Editing a minibinder against a PIN family toxin

The target is the PIN family toxin component of a toxin-antitoxin system from Acidobacteriota.

Target sequence: MAEPIKIVIDTNVLVAAFRSSRGAANRLLMDIDDPQFEVAVSIPLLFEYEEVLKRPEMCEFISHKEVDTAIEDIRSIARKYEIFFLWRILASDPDDAFILELAVRSKAEYIITYNPKDFASAASFDIKLISPRDFLDLIKQK

Starting binder sequence: DPVEELVDIVSNSDDLAEAYKKNKEAFDYLLDELKKEGISPEEFAKVLQKYIKKGEISAKKAFYLALLYIHKLEQ

A model of the two together, with the target as the first chain:
């Protein structure tokens, strides 16, 4: 049996998924239960997803109720990991810190992101950076 | 002191991934010393916080070291 590809989804990908129904980010979210890959989450990542998607500028794309449903769908499918919260101890920028920490903790193969420069150190931990489009193309050929 | 040596290596570099690659054997040895002593990632981060407060390492570099340790522990 082939093992699923372990991934972490950066928050900007979820934002893009709800801002446009016609893009790769939306398709990734629609296919989030695909057995070819396994999404990793942590409690702080789920809170960030909720907080960002519920911002006033997101209201024209998704209601708070629809955010609640989306977060619950992700939680039910994804594998949850505990992290050490290094960003609190070290006073680091939480947007990059806990996503990278989760990826290291989960042994993720990819971080799915539109801003790979935010994760420039990922290669030191054997983590690859990939866009939603390129990731969908990668699993399509398997 | 393994922590002090790790801090010295990264404090002199603007490219953390390159510093790690260039000094991989030293990093592996020093991180193994922390592992042998049973230092948790939280304890290591708290020690690194002291170096941040003294201005000897940035929070970004300290975070990188803590992640290397977690990565080492997970292998």
């Amino acid at each position: 049996m082939a093992e699923p590809i372990k991934i972490v989804i950066d928050t900007n990908v979820l934002v893009a998924a709800f801002r446009s129904s016609r893009g790769a980010a939306n398709r990734l979210l629609m296919d989030i239960d695909d057995p070819q890959f396994e999404v990793a989450v942590s409690i702080p990542l789920l809170f960030e997803y909720e907080e960002v998607l519920k911002r006033p500028e997101m209201c024209e794309f998704i209601s708070h109720k629809e955010v609640d449903t989306a977060i619950e769908d992700i939680r039910s499918i994804a594998r949850k990991y505990e992290i050490f919260f290094l960003w609190r101890i070290l006073a680091s920028d939480p947007d990059d810190a806990f996503i990278l920490e989760l990826a290291v903790r989960s042994k993720a193969e990819y971080i799915i992101t539109y801003n790979p420069k935010d994760f420039a150190s990922a290669a030191s931990f054997d983590i690859k950076l990939i866009s939603p489009r390129d990731f969908l193309d990668l699993i399509k050929q398997k | 002191d393994p922590v002090e040596e790790l801090v010295d290596i990264v404090s002199n570099s603007d490219d953390l991934a390159e510093a790690y690659k260039k000094n991989k054997e030293a990093f592996d040895y020093l991180l193994d010393e922390l592992k042998k002593e049973g230092i948790s990632p939280e304890e290591f981060a708290k020690v690194l916080q002291k170096y941040i407060k003294k201005g000897e390492i940035s929070a970004k570099k300290a975070f990188y070291l803590a992640l290397l340790y977690i990565h080492k522990l997970e292998q």

All structures and binding outcomes described here are predicted by computation, not measured in a laboratory.

Mutant 1. Changing the binder's glutamine 49 to arginine brings a predicted gain in complex formation. On helix 3, the glutamine only grazes target Ile89 and Leu90, and the arginine adds an equally light touch on Ala91. Its greater reach or positive charge may help, but such faint contacts do not establish a cause. This mutant becomes the baseline.

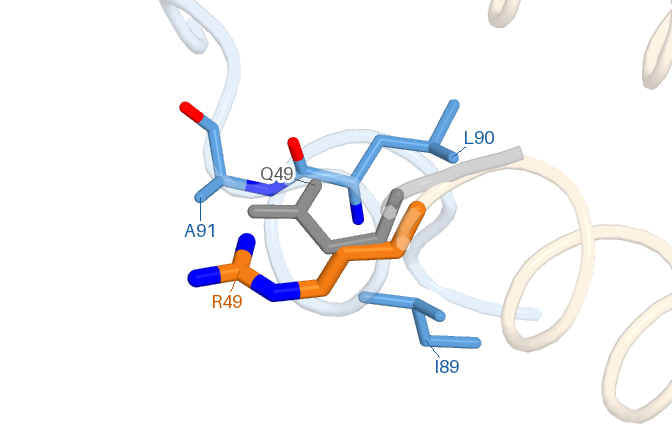
Glutamine 49 to arginine beside target Ile89, Leu90 and Ala91, with the old side chain gray, the new one orange and the target's residues blue. Throughout, dashed lines are the polar contacts of just the one model drawn; only those that persist from model to model count as bonds in the text.

Mutant 2. The variant with alanine 45 to lysine and glutamine 75 to methionine shows far poorer predicted binding. In the baseline, Ala45 rests against target Ile89 and Leu90, while the terminal Gln75 only brushes target Asp126. The mutant cannot be placed reliably on the target. A long, charged lysine plausibly fits badly against that hydrophobic pair, though the edits are not tested separately. Neither is kept.

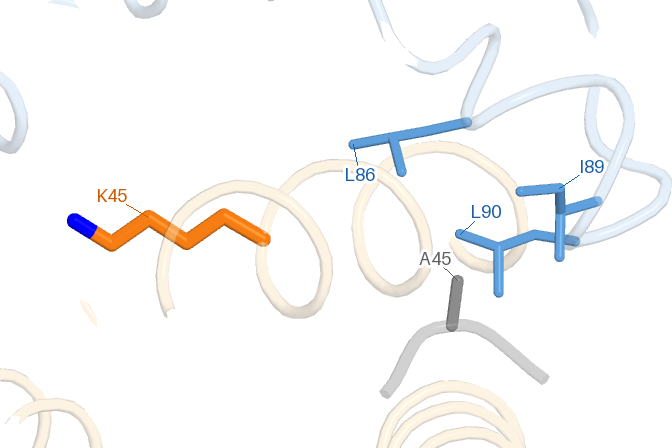
Alanine 45 to lysine, laid onto the baseline's pose near target Leu86, Ile89 and Leu90.

Mutant 3. For glutamate 42 to leucine with arginine 49 to isoleucine, the computation gives weaker binding. Leu42 meets target Phe84 and Ile89 as the glutamate does, and Ile49 settles against target Ile89. Elsewhere, binder Ala45 loses target Ile89, and binder Leu67 loses target Leu86. The added hydrophobic groups may come at the cost of existing packing. The baseline stands.

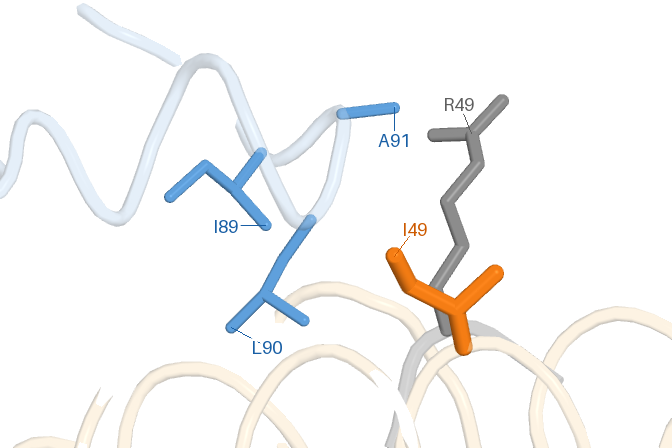
Arginine 49 to isoleucine near target Ile89, Leu90 and Ala91.

Mutant 4. Were the binder to take on glutamate 42 to aspartate, alanine 45 to serine, tyrosine 64 to phenylalanine and leucine 68 to phenylalanine, the expected result would be a loss of binding. The shorter Asp42 no longer reaches target Ile89, while Ser45 keeps the alanine's partners. Phe64 gives up both packing and a hydrogen bond with target Ser124, which the binder's Phe68 now touches. Binder Ile70 gains target Glu101, but binder His71 loses its hydrogen bond to target Asp126. No single edit can be blamed, and all are dropped.

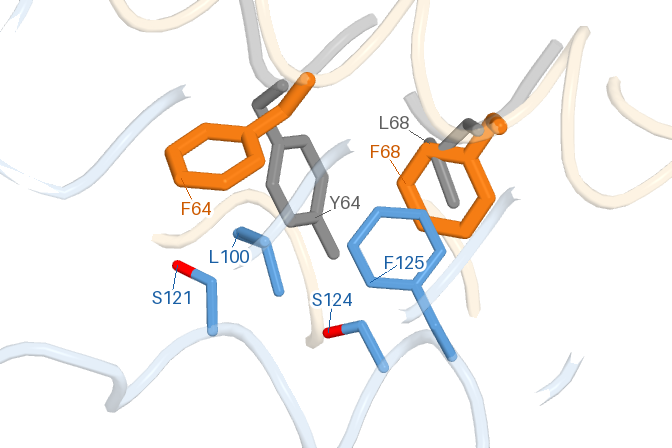
Tyrosine 64 to phenylalanine and leucine 68 to phenylalanine, with target Leu100, Ser121, Ser124 and Phe125.

Mutant 5. Isoleucine 52 to valine makes essentially no difference to predicted complex formation. Ile52, on helix 3, lies against target Leu90, whereas valine, one carbon smaller, makes no lasting contact. That contact therefore seems to contribute little. The baseline keeps isoleucine.

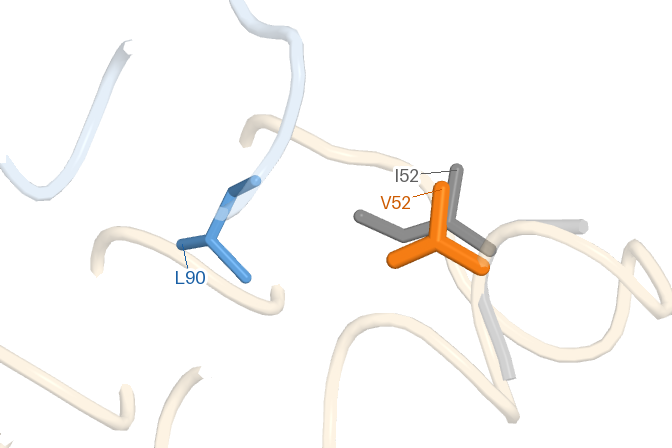
Isoleucine 52 to valine beside target Leu90.

Mutant 6. The variant combining alanine 66 to leucine and leucine 67 to tyrosine shows much poorer modelled binding. Both positions lie on helix 4, where Ala66 faces target Leu86 and Leu67 nestles among target Leu86, Leu100, Glu101, Val104 and Phe125. No dependable bound arrangement emerges for the mutant. Enlarging neighbouring side chains in so enclosed a spot probably overfills it, and both edits are discarded.

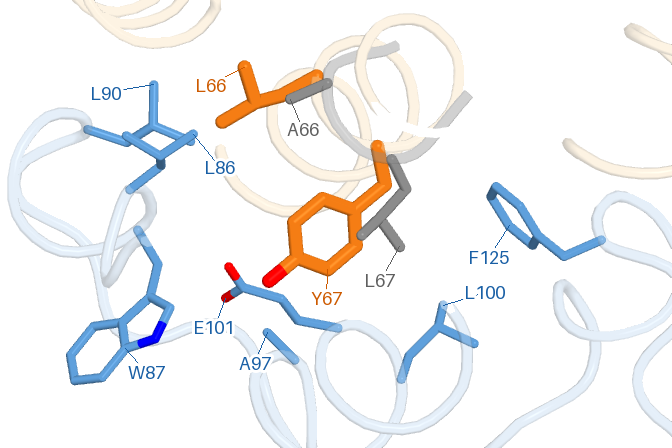
Alanine 66 to leucine and leucine 67 to tyrosine among target residues including Leu86, Leu100, Glu101 and Phe125.

Mutant 7. Computed for alanine 45 to valine, arginine 49 to valine, isoleucine 52 to leucine and leucine 68 to phenylalanine, binding is far weaker. In the baseline, the first three positions line up along target Ile89 and Leu90, and Leu68 meets target Phe125. The mutant's placement is too uncertain for its contacts to be read. Crowding at position 45 would agree with mutant 2, but the other edits may matter as much. None carries forward.

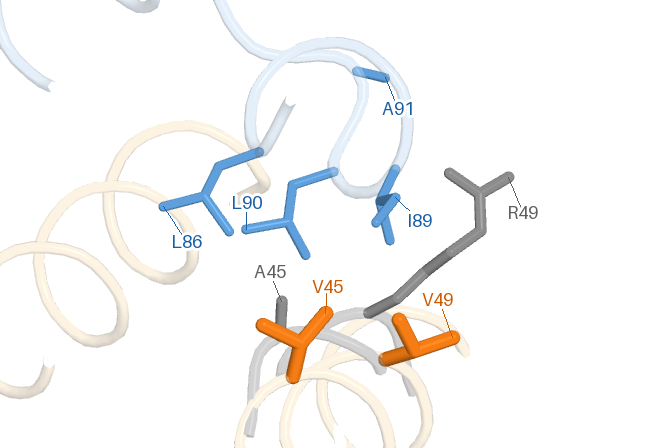
Alanine 45 to valine and arginine 49 to valine near target Leu86, Ile89, Leu90 and Ala91.

Mutant 8. Were alanine 62 changed to arginine, the binder would be expected to bind less well. Either side chain at this helix 4 position touches target Leu90. With arginine, however, binder Ile52 parts from that leucine and binder Leu67 from target Leu86. This suggests that the small alanine lets the surrounding surfaces sit closer together. Ala62 stays.

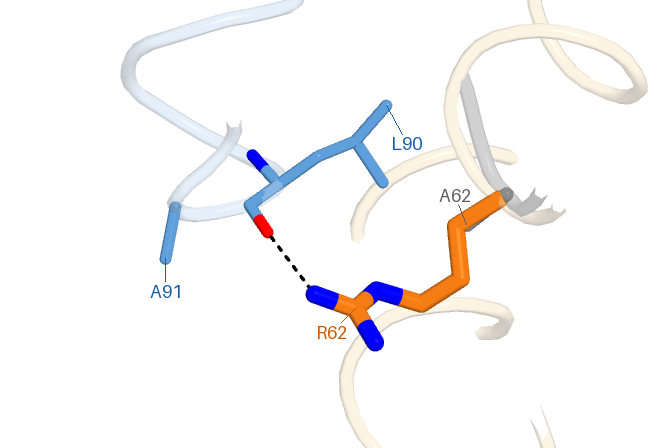
Alanine 62 to arginine beside target Leu90 and Ala91.

Mutant 9. Alanine 17 to proline and glutamate 74 to glutamine together give a predicted gain in complex formation. On helix 2, Ala17 only skims target Ser124, whereas Pro17 sits against target Ser121. On helix 4, Gln74 trades the glutamate's salt bridge with target Arg105 for packing on that residue, and preserves the packing and backbone hydrogen bond with target Lys107. It also hydrogen bonds to the backbone of target Val104, since an amide can donate to a carbonyl where a carboxylate cannot. Either edit could be responsible, and both enter the baseline.

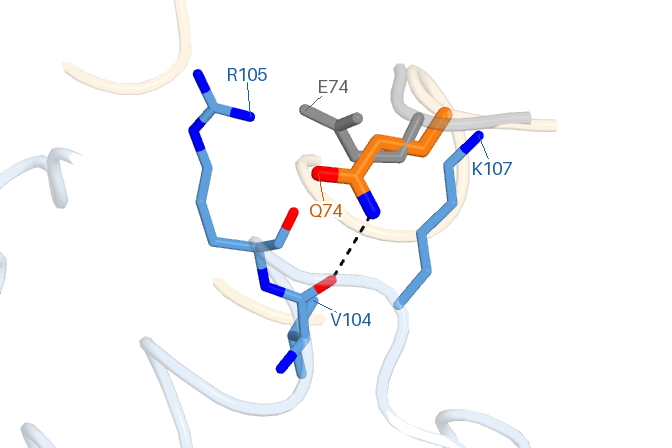
Glutamate 74 to glutamine with target Val104, Arg105 and Lys107.

Mutant 10. The variant with glutamate 42 to glutamine, isoleucine 52 to methionine, alanine 59 to aspartate and leucine 67 to valine shows roughly unchanged predicted binding. Val67 holds on to target Val104 and Phe125 but falls short of Leu100 and Glu101. Meanwhile Gln42 picks up target Ile89, Met52 retains target Leu90, and Asp59 rests on target Ser92. Binder Arg49 also closes on target Leu90, and binder Gln74 hydrogen bonds to target Arg105. Gains and losses may cancel, and the baseline is retained.

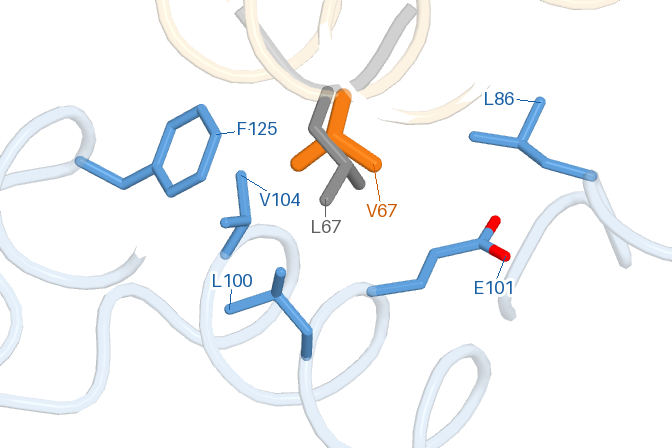
Leucine 67 to valine among target Leu86, Leu100, Glu101, Val104 and Phe125.

Mutant 11. For proline 41 to valine with tyrosine 64 to leucine, computed binding is far weaker. Pro41 has no persistent target contact in this baseline, while Tyr64 lies across target Ser121, Ser124 and Phe125 and hydrogen bonds to Ser124. The mutant yields no trustworthy model of the complex. Leucine may be a poor substitute for the flat ring, or removing proline may alter helix 3. Both edits are left behind.

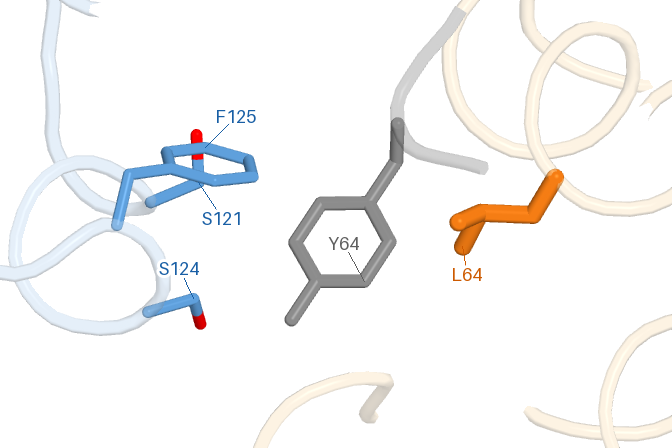
Tyrosine 64 to leucine, laid onto the baseline's pose near target Ser121, Ser124 and Phe125.

Mutant 12. Were the binder to adopt glutamate 37 to glutamine, glutamate 42 to isoleucine, lysine 46 to arginine and tyrosine 64 to phenylalanine, predicted binding would improve. Position 37 stays clear of the target, and Arg46 touches target Ile89 more lightly than the lysine does. Ile42 spans target Phe84 and Ile89, a plausible hydrophobic match where the baseline's glutamate meets only Phe84. Phe64 keeps the ring's packing without the hydrogen bond, so the hydroxyl appears dispensable here. Binder Tyr20 now meets target Ser124, and binder Gln74 gains a hydrogen bond to target Arg105. The credit belongs to the set, which forms the new baseline.

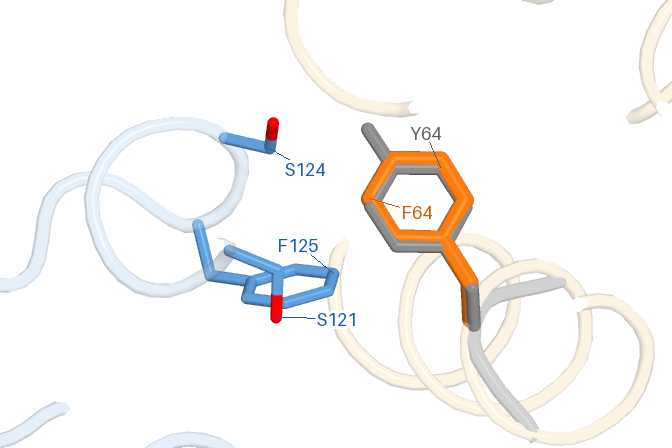
Tyrosine 64 to phenylalanine with target Ser121, Ser124 and Phe125.

Mutant 13. Aspartate 1 to glycine has no appreciable consequence for modelled complex formation. Neither residue engages the target from this loop at the binder's amino terminus, so there is probably little to gain or lose. Asp1 remains.

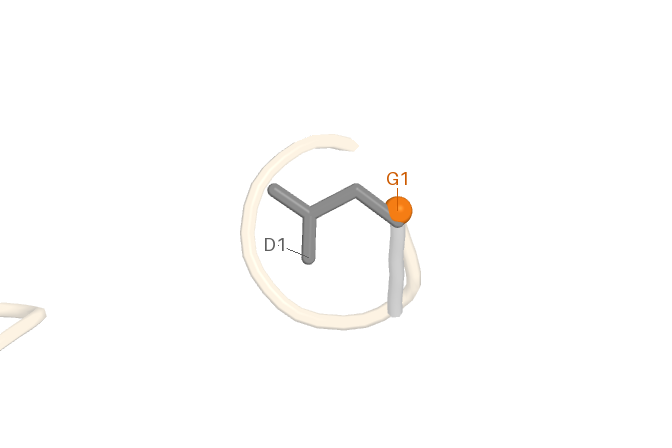
Aspartate 1 to glycine, with no target residue close enough to be drawn.

Mutant 14. The variant with glutamate 25 to lysine and histidine 71 to tyrosine shows about the same predicted binding. Position 25, on helix 2, is outside the interface in both forms. Like histidine, Tyr71 lies against target Phe125 and hydrogen bonds to target Asp126, although its packing on Asp126 lapses, as does that of binder Gln74 on target Arg105. Either polar ring seems able to serve. The baseline is unchanged.

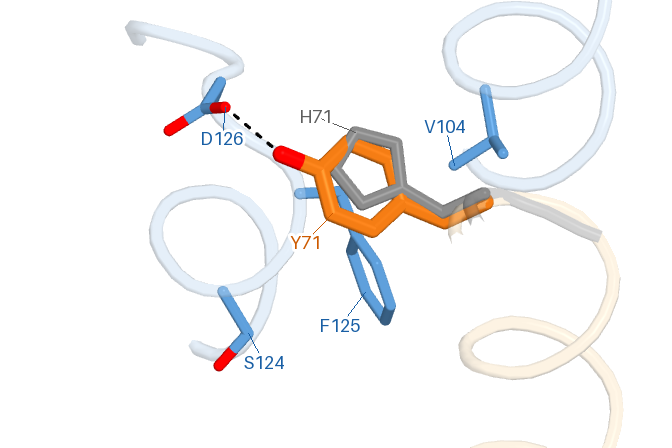
Histidine 71 to tyrosine near target Val104, Ser124, Phe125 and Asp126.

Mutant 15. The computation for alanine 45 to methionine, alanine 59 to glutamate, leucine 67 to tryptophan and isoleucine 70 to phenylalanine gives much weaker binding. In the baseline, Ala45 and Leu67 occupy their largely hydrophobic sites, Ala59 touches target Ser92, and Ile70 fits against target Phe84, Leu86 and Val104. Every edit adds bulk, and the mutant finds no convincing position on the target. Overcrowding is a likely reason, though it cannot be traced to one site. The set is rejected.

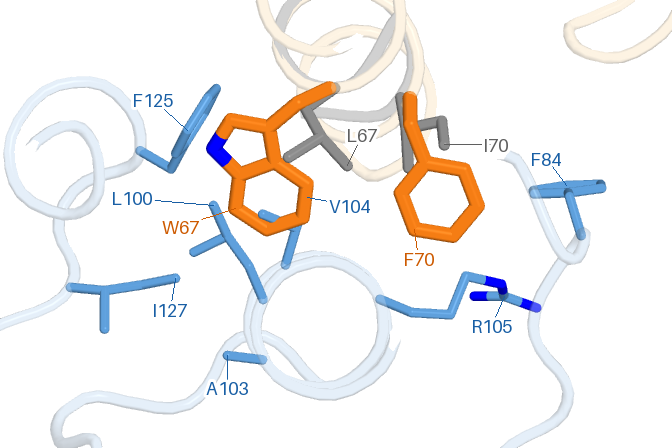
Leucine 67 to tryptophan and isoleucine 70 to phenylalanine, laid onto the baseline's pose near target residues including Phe84, Leu100, Val104 and Phe125.

Mutant 16. Were the present baseline to take on isoleucine 52 to valine, no real change in binding would be expected. Packing against target Leu90 fades to a glancing touch. As in mutant 5, the position appears tolerant of a smaller side chain, and Ile52 is retained.

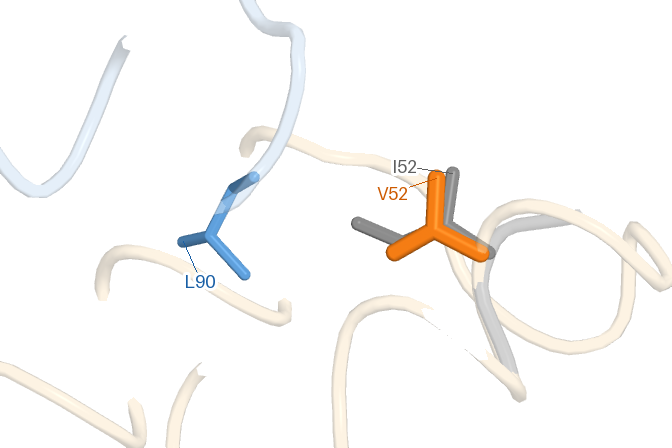
Isoleucine 52 to valine next to target Leu90.

Mutant 17. Leucine 68 to isoleucine brings a predicted loss in complex formation. Both isomers lie against target Phe125, so the contacts do not explain the result. Isoleucine branches closer to the backbone and generally suits a helix less well, which may matter on helix 4. Leu68 stays.

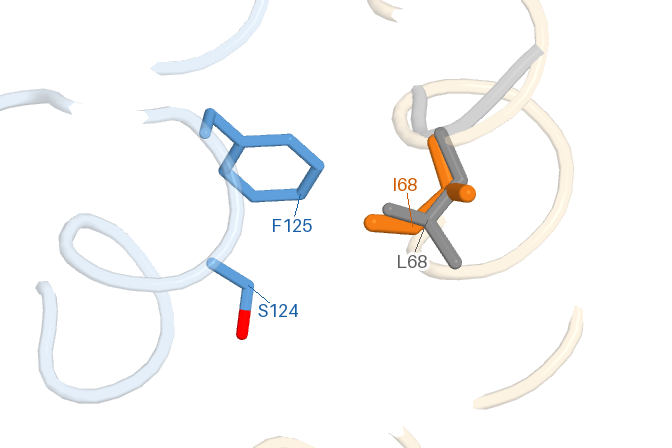
Leucine 68 to isoleucine beside target Ser124 and Phe125.

The best design overall is mutant 12, which has a confidently modelled interface and is predicted to bind far better than the start. It carries alanine 17 to proline, glutamate 37 to glutamine, glutamate 42 to isoleucine, lysine 46 to arginine, glutamine 49 to arginine, tyrosine 64 to phenylalanine and glutamate 74 to glutamine.

Final binder sequence: DPVEELVDIVSNSDDLPEAYKKNKEAFDYLLDELKKQGISPIEFARVLRKYIKKGEISAKKAFFLALLYIHKLQQ

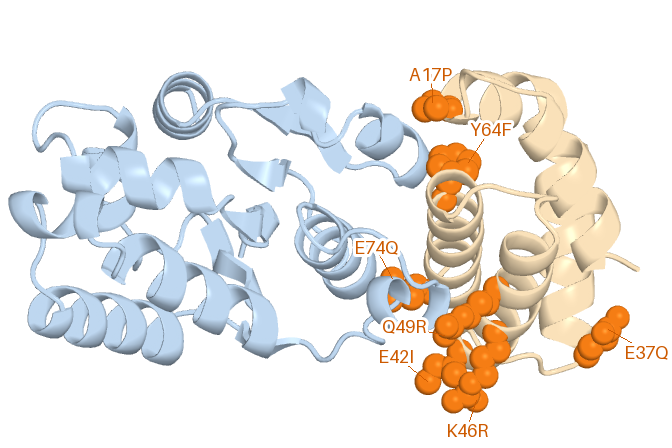
The final complex, with the target pale blue, the binder pale orange and the side chains that differ from the start as orange spheres.

The predictions favor a closely fitted hydrophobic face on binder helix 4. There Phe63, Leu67 and Ile70 together cover target Phe84, Leu86, Leu90, Leu100 and Val104, while an aromatic ring at 64 and leucine at 68 meet target Phe125. Toward the end of that helix, they favor hydrogen bonding groups: histidine or tyrosine at 71 for target Asp126, and glutamine at 74 for target Val104, Arg105 and Lys107.

On binder helix 3, arginine at 49 is the one predicted improvement isolated by a single edit, and in the final model it hydrogen bonds to the backbone of target Ile89. Binder Ile42, against target Phe84 and Ile89, and binder Pro17, against target Ser121, are favored in combination with other edits, as is Gln74. Position 52 is more forgiving.

The predictions also favor keeping alanine at binder positions 45, 62 and 66, close against target Leu86, Ile89 and Leu90. Single edits argue against arginine at 62 and isoleucine at 68. With less certainty about the individual cause, combined edits warn against more bulk at 45, 66 or 70, a large aromatic side chain at 67, and loss of the ring at 64.